# Substitutions in a minibinder against an HTH arsR-type domain-containing protein

The target was the HTH arsR-type domain-containing protein from Chroogloeocystis siderophila.

Target sequence: MVPKISPAEVFKALGDEHRLKIIEYLASSQSCCEPSDGICACDIQDLVGLSQATVSHHMKILVQAGLVTSEKRGRLVYYSINPEGFAIALELARKYFDFALLPKPIQLEVKG

Starting binder: SEERERIERMFESAEEAARSIEAKMREAIERIDEAEEEEEEEDEEAEEEIEELKELLEMMKISRRLAKIFIIYFAKQLARLDQ

In silico complex, binder last:
Amino acid sequence: MVPKISPAEVFKALGDEHRLKIIEYLASSQSCCEPSDGICACDIQDLVGLSQATVSHHMKILVQAGLVTSEKRGRLVYYSINPEGFAIALELARKYFDFALLPKPIQLEVKG
Amino acid sequence: SEERERIERMFESAEEAARSIEAKMREAIERIDEAEEEEEEEDEEAEEEIEELKELLEMMKISRRLAKIFIIYFAKQLARLDQ
């Protein structure tokens, strides 16, 4: 899996306290070696105390950012941490910060 | 094993990312503090730079949190593989 996401998408996905709580929950509950993969949407609803529609919206954002994967098993959708997506997001953030801390050229803003 | 080595590399990368982000946060804080101490009332460009650094610092805080979540996640994966 090779997600192509921007730093802006990463920061948007993580700029909500519910989504951060969901990520922490998934990370603490996930193992590459566990027989049961993923967490059902209903467990996430119980965690954050939000409606099914609101949770679905949050999960869509996390999936689009490459931080979470989803899988249908019958009628249910299961969510898991995407460790490769996390690694990519951290690397993008580090590079963005290196760039953002460079001094800005003063003369680029001469307009009138 | 190959799987363990892969997870160890990801764990170490997350630890390095956390340290790198923390260093950049300190740099941003120092530049904000210096700019606020030297701020002139009519220097709009300096005021804009301060606000941009503050926004950047907030993004760094979020990214540090992500790195720490990642460290815990891989520490658990390594512990399970050692069983």

All structures and binding effects described here were inferred by computation, not observed in experiments.

## S20W/A28K

In the binder's first helix, S20 grazed target R94 and A28 grazed target L101. For S20W/A28K, the predicted result was a large loss of binding relative to the starting design, which remained the working design. The mutant could not be placed reliably on the target. A bulky tryptophan or a charged lysine may have been hard to accommodate there, but their effects could not be separated.

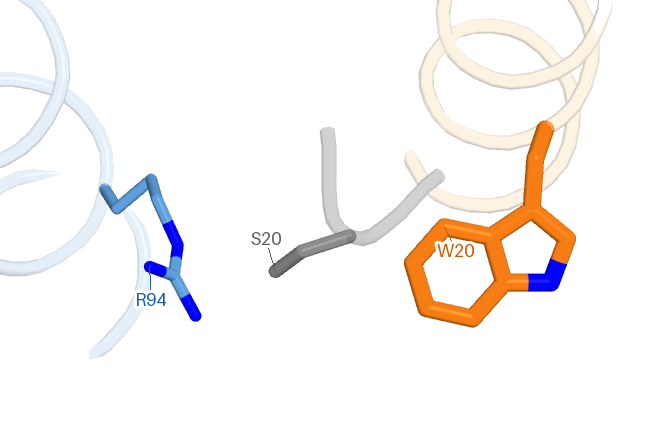
S20W near target R94, with the mutant laid onto the earlier design's pose, the old side chain in gray, the new one in orange and the target in blue. The close-ups each come from a single predicted structure, whose polar contacts are dashed; the text follows the consensus of the predictions, so the two can differ.

## M10L

Binder M10, in the first helix, rested against target P83. Compared with the working design, M10L produced tighter predicted binding and was carried forward. The leucine only brushed target P83 and A87, while binder E27 and R31 gained packing against target L101. Its own contacts did not explain the gain, though the helix may have settled better overall.

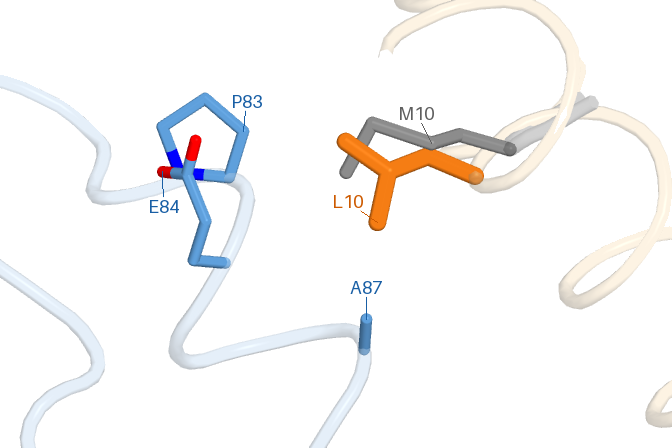
M10L beside target P83, E84 and A87.

## L56Q/I69V

In the binder's second helix, L56 packed against target Y96, F97, A100 and L101, and I69 against target E24. With L56Q/I69V, predicted engagement was impaired, and the pair was dropped.

V69 still met target E24, but Q56 only skimmed the leucine's former partners. Binder R65 gained contacts with target E17 and L20, while binder R31 lost its packing on target L101. A polar amide on a hydrophobic patch was the likelier culprit, although neither substitution was tested alone.

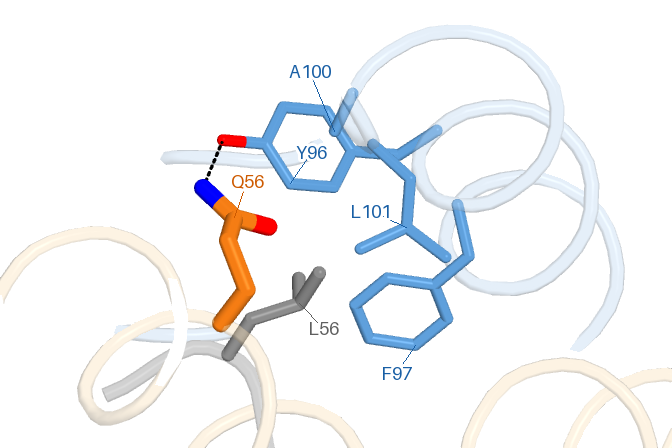
L56Q among target Y96, F97, A100 and L101.

## A67L

Binder A67, in the second helix, sat against target L90. For A67L, the computed strength of binding shrank, so alanine stayed. The leucine met target A89 and A93 instead, and the binder shifted, costing its R31 both packing and a backbone hydrogen bond with target L101. The larger side chain probably forced the move, and new contacts from binder I62 and R65 did not compensate.

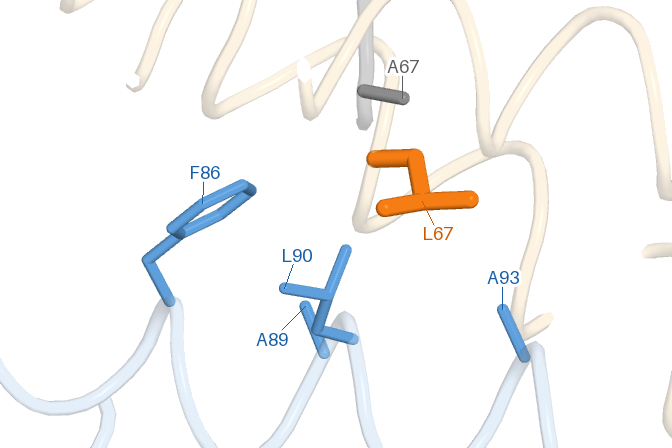
A67L with target F86, A89, L90 and A93.

## M60A

Binder M60 reached from the second helix to target F97 and L101. Predicted binding for M60A went sharply downward, and methionine was retained.

Alanine touched only F97. Binder I21 also lost target F97, and binder E27 and R31 no longer packed against target L101, although binder F70 gained target A87 and L90. The long methionine seemed to support a hydrophobic cluster shared by both binder helices.

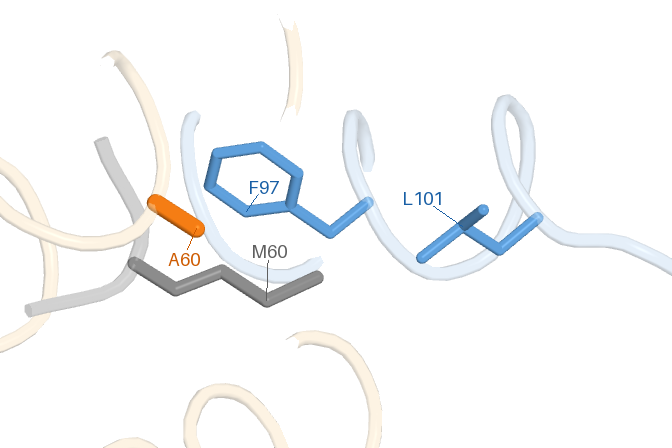
M60A facing target F97 and L101.

## L56F

Binder L56 lay against target Y96, F97, A100 and L101. The modelled result for L56F was a large loss of binding, and the working design stood.

Phenylalanine kept Y96 and A100 but missed F97 and L101. Binder I21 came away from target F97, and binder E27 and R31 lost contacts with target L101. Hydrophobicity alone was apparently not enough, as the rigid ring seemed to fit this patch poorly.

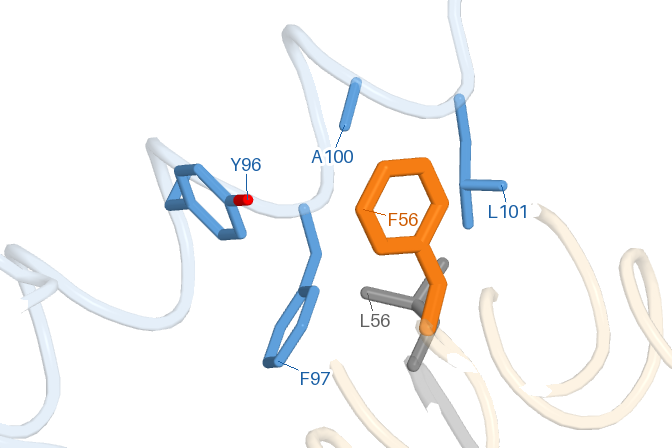
L56F with target Y96, F97, A100 and L101.

## M59T

Binder M59, in the second helix, packed against the target's aromatic F11, Y96 and F97. M59T produced much looser predicted binding than the working design and was discarded. No dependable binding pose emerged. Threonine is short and carries a hydroxyl, so it probably could not cover these rings as methionine had.

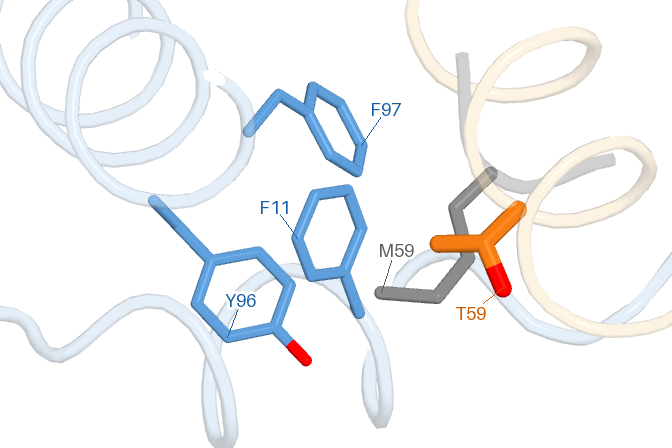
M59T near target F11, Y96 and F97.

## L56Q/R65M

Binder L56 covered target Y96, F97, A100 and L101, and binder R65, further along the second helix, formed a salt bridge with target E24. With L56Q/R65M, engagement was expected to be severely impaired, so neither was kept.

The mutant's position on the target was uncertain. It fared worse than L56Q/I69V had, suggesting that losing the arginine's charge added to the damage, though R65M was never examined alone.

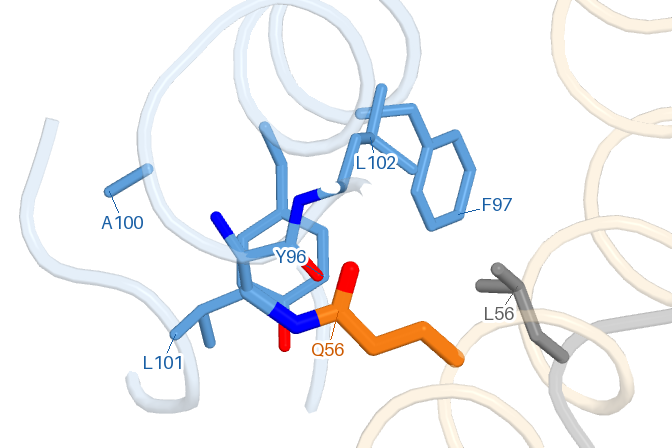
L56Q beside target Y96, F97, A100, L101 and L102.

## E52K

Binder E52, in the second helix, had formed a salt bridge with target K104 in the starting model but had no consistent contact in the working design. For E52K, the predicted strength of binding persisted, and the working design was unchanged. Lysine found no steady partner either. Tolerance of a charge reversal suggested that the bridge contributed little.

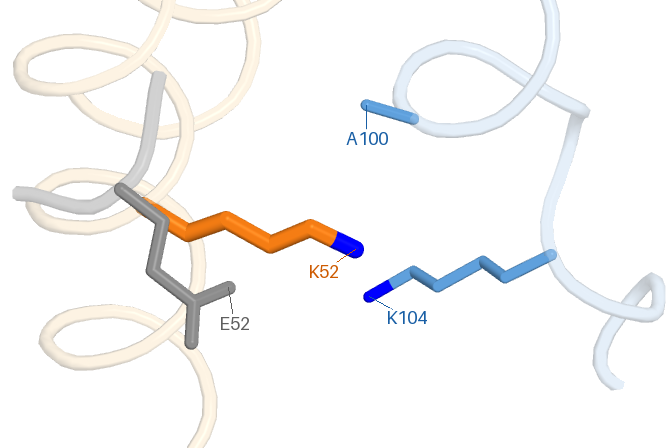
E52K near target A100 and K104.

## S63M

Binder S63, in the second helix, touched only target F97. Predicted binding for S63M moved upward, and it joined M10L in the working design.

Methionine contacted target V10, F11, L14, L90, A93 and F97. Binder R65 also gained a salt bridge with target E17, while binder I62 lost target L20. The flexible, nonpolar side chain appeared to fill a hydrophobic pocket between target helices that serine had left largely empty.

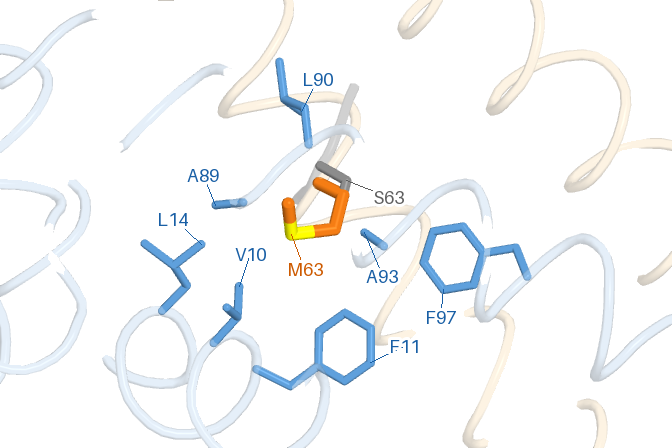
S63M among target V10, F11, L14, A89, L90, A93 and F97.

## M59I

Binder M59 now packed against target F11 and F97. The computed result for M59I was rough parity with the working design, and it was not adopted. Isoleucine kept both contacts. Since it branches at the beta carbon just as threonine does, threonine's earlier loss probably reflected polarity or small size rather than branching.

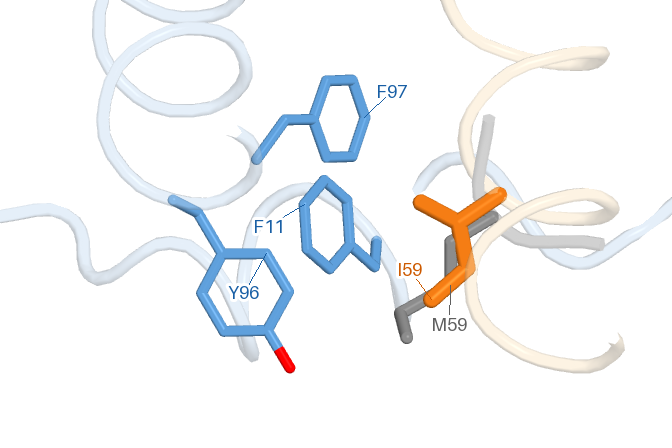
M59I with target F11, Y96 and F97.

## M63N

Binder M63 occupied the pocket lined by target V10, F11, L14, L90, A93 and F97. M63N produced far looser predicted binding, so methionine stayed. Asparagine reached only F97, as serine had. It likely left the pocket underfilled and put an amide in nonpolar surroundings, where little could replace its hydrogen bonds to water.

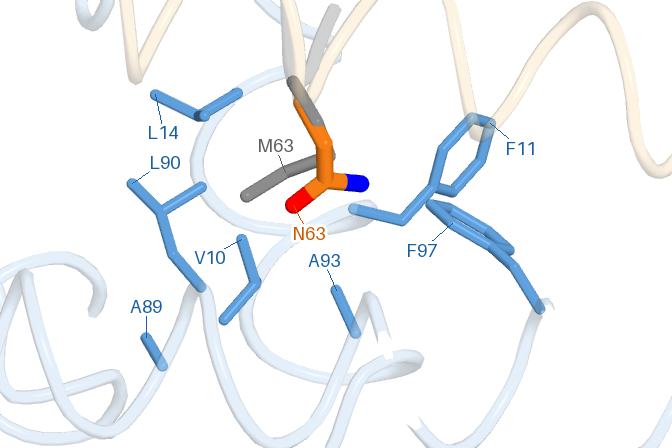
M63N with target V10, F11, L14, A89, L90, A93 and F97.

## S20D/M59L

Binder S20 lightly touched target R94, and binder M59 lay against target F11 and F97. With S20D/M59L, predicted engagement was enhanced, and both entered the working design.

D20 packed against target R94 and formed a salt bridge with it, while L59 kept the methionine's aromatic partners. Binder I21 also gained target R94, and binder I62 regained target L20. The new charge pair was a plausible explanation, but neither substitution was isolated, and a better fit by leucine could have contributed.

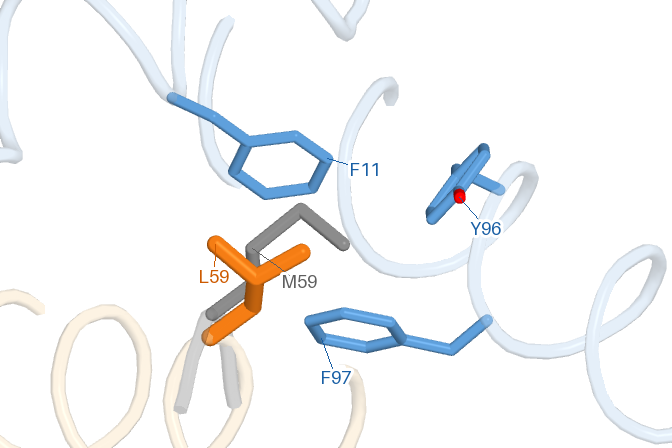
M59L beside target F11, Y96 and F97.

## A28I

Binder A28, in the first helix, had no steady target contact at this stage. For A28I, the modelled strength of binding held about level, and alanine was kept. Isoleucine reached target L101 and binder L66 gained target L90, while the bridge from binder E52 to target K104 disappeared. Extra packing at this edge evidently added little overall.

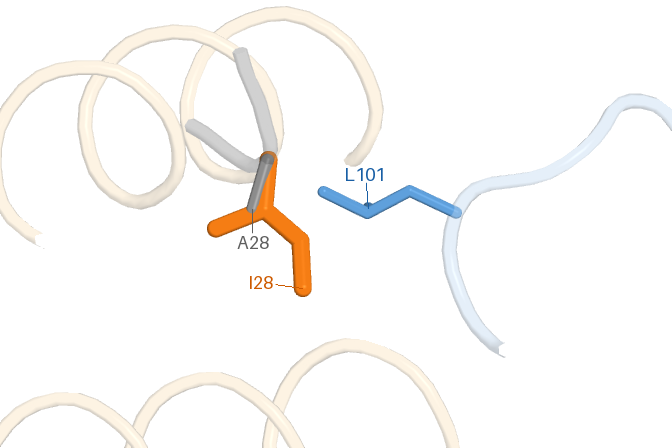
A28I next to target L101.

## E27T/K76I

Binder E27, in the first helix, grazed target L101, and binder K76, in the second, rested on target S31. Predicted binding for E27T/K76I showed no clear change, and the pair was left out.

T27 packed against target L101, and I76 still met target S31. Binder L10 gained target E84, binder R80 hydrogen-bonded to the backbone of target S31, and binder Y73 lost target I81. Neither original charge seemed essential, though offsetting effects were possible.

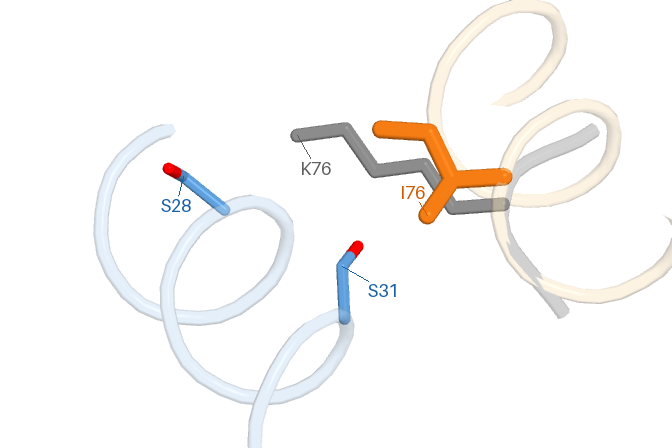
K76I near target S28 and S31.

## A14G/L66V

Binder A14, in the first helix, touched target F86, and binder L66, in the second, met target L14, I23 and F86. The predicted result for A14G/L66V was near parity, so the working design stood.

G14 had no steady contact, and V66 kept target L14 and F86 but lost I23. Binder I69 picked up target I23, binder F70 traded target I81 for P83 and A87, and binder F74 lost target F86. Neighbouring side chains may have rearranged enough to absorb the lost bulk.

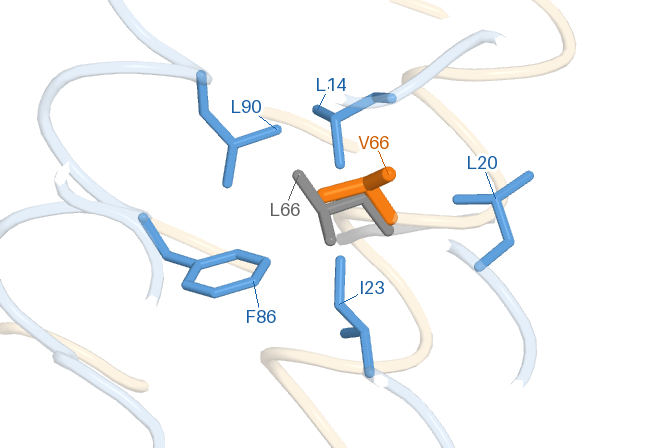
L66V with target L14, L20, I23, F86 and L90.

## E39Y

Binder E39 lay in a loop and made no regular contact with the target. E39Y produced roughly equivalent predicted binding and was not carried forward. Tyrosine was probably too distant to matter, as it found no partner either. Contacts from binder A14, A17 and L66 to target F86, R94 and I23, respectively, dropped out without evident cost.

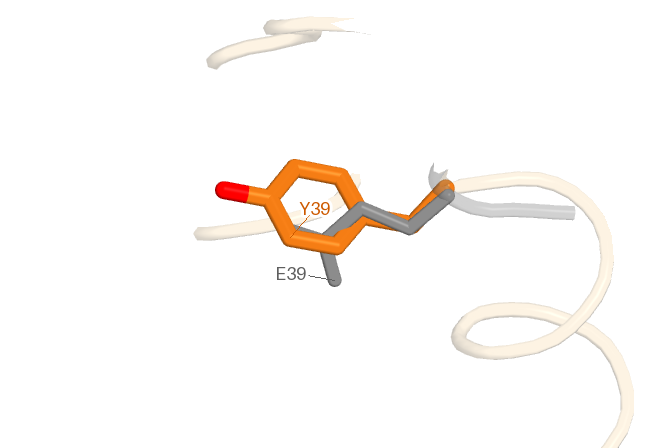
E39Y, with no target residue close enough to be drawn.

## R64F

Binder R64, although in the second helix, had no stable target partner. With R64F, engagement was expected to be about preserved, and arginine remained. Phenylalanine did not engage the target either, which likely explained the neutral result. Binder L10 gained target E84, and binder Y73 and Q77 gained target Q30, while the same contacts lapsed as with E39Y.

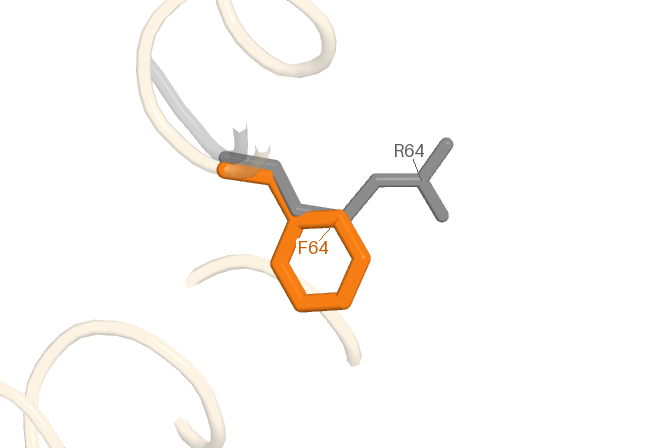
R64F, with no target residue near enough to be shown.

## The final design and what the predictions favor

The best design carried M10L/S20D/M59L/S63M. It was predicted to bind far better than the starting design, and its interface was modelled with confidence.

Final binder: SEERERIERLFESAEEAARDIEAKMREAIERIDEAEEEEEEEDEEAEEEIEELKELLELMKIMRRLAKIFIIYFAKQLARLDQ

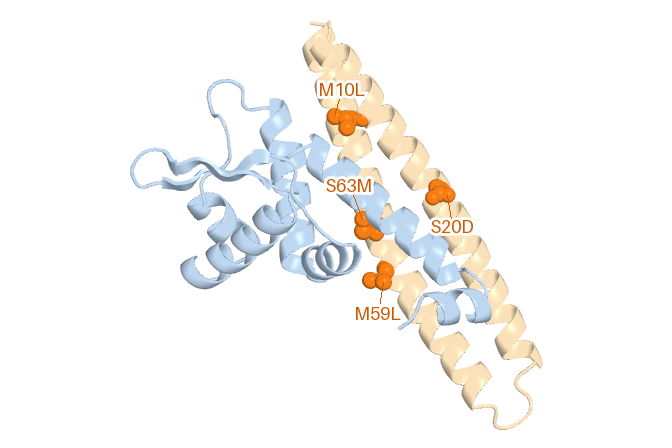
The final complex, with the target in pale blue, the binder in pale orange and the side chains that differ from the start as orange spheres.

The predictions favored a well-fitted hydrophobic face on the binder's second helix. Methionine at binder position 63 suited the pocket formed by target V10, F11, L14, L90, A93 and F97. Leucine at 56 and methionine at 60 covered target F97 and L101. Position 59 accepted methionine, isoleucine or leucine against target F11 and F97, and position 67 did better with a small alanine against target L90. Binder F70, Y73 and F74 extended the interface over target I81, P83 and F86, but were never varied.

Around this core, the models favored leucine at binder position 10 and were consistent with complementary charges: binder D20 with target R94, binder K24 with target D98, and binder R65 with target E17 and E24. None of these bridges was tested on its own. Substitutions at binder positions 39, 52 and 64 made little predicted difference.

The predictions argued against polar side chains at binder positions 59 and 63, and probably at 56. They also disfavored an aromatic ring at 56, shortening 60 to alanine, enlarging 67 to leucine, and combining tryptophan at 20 with lysine at 28.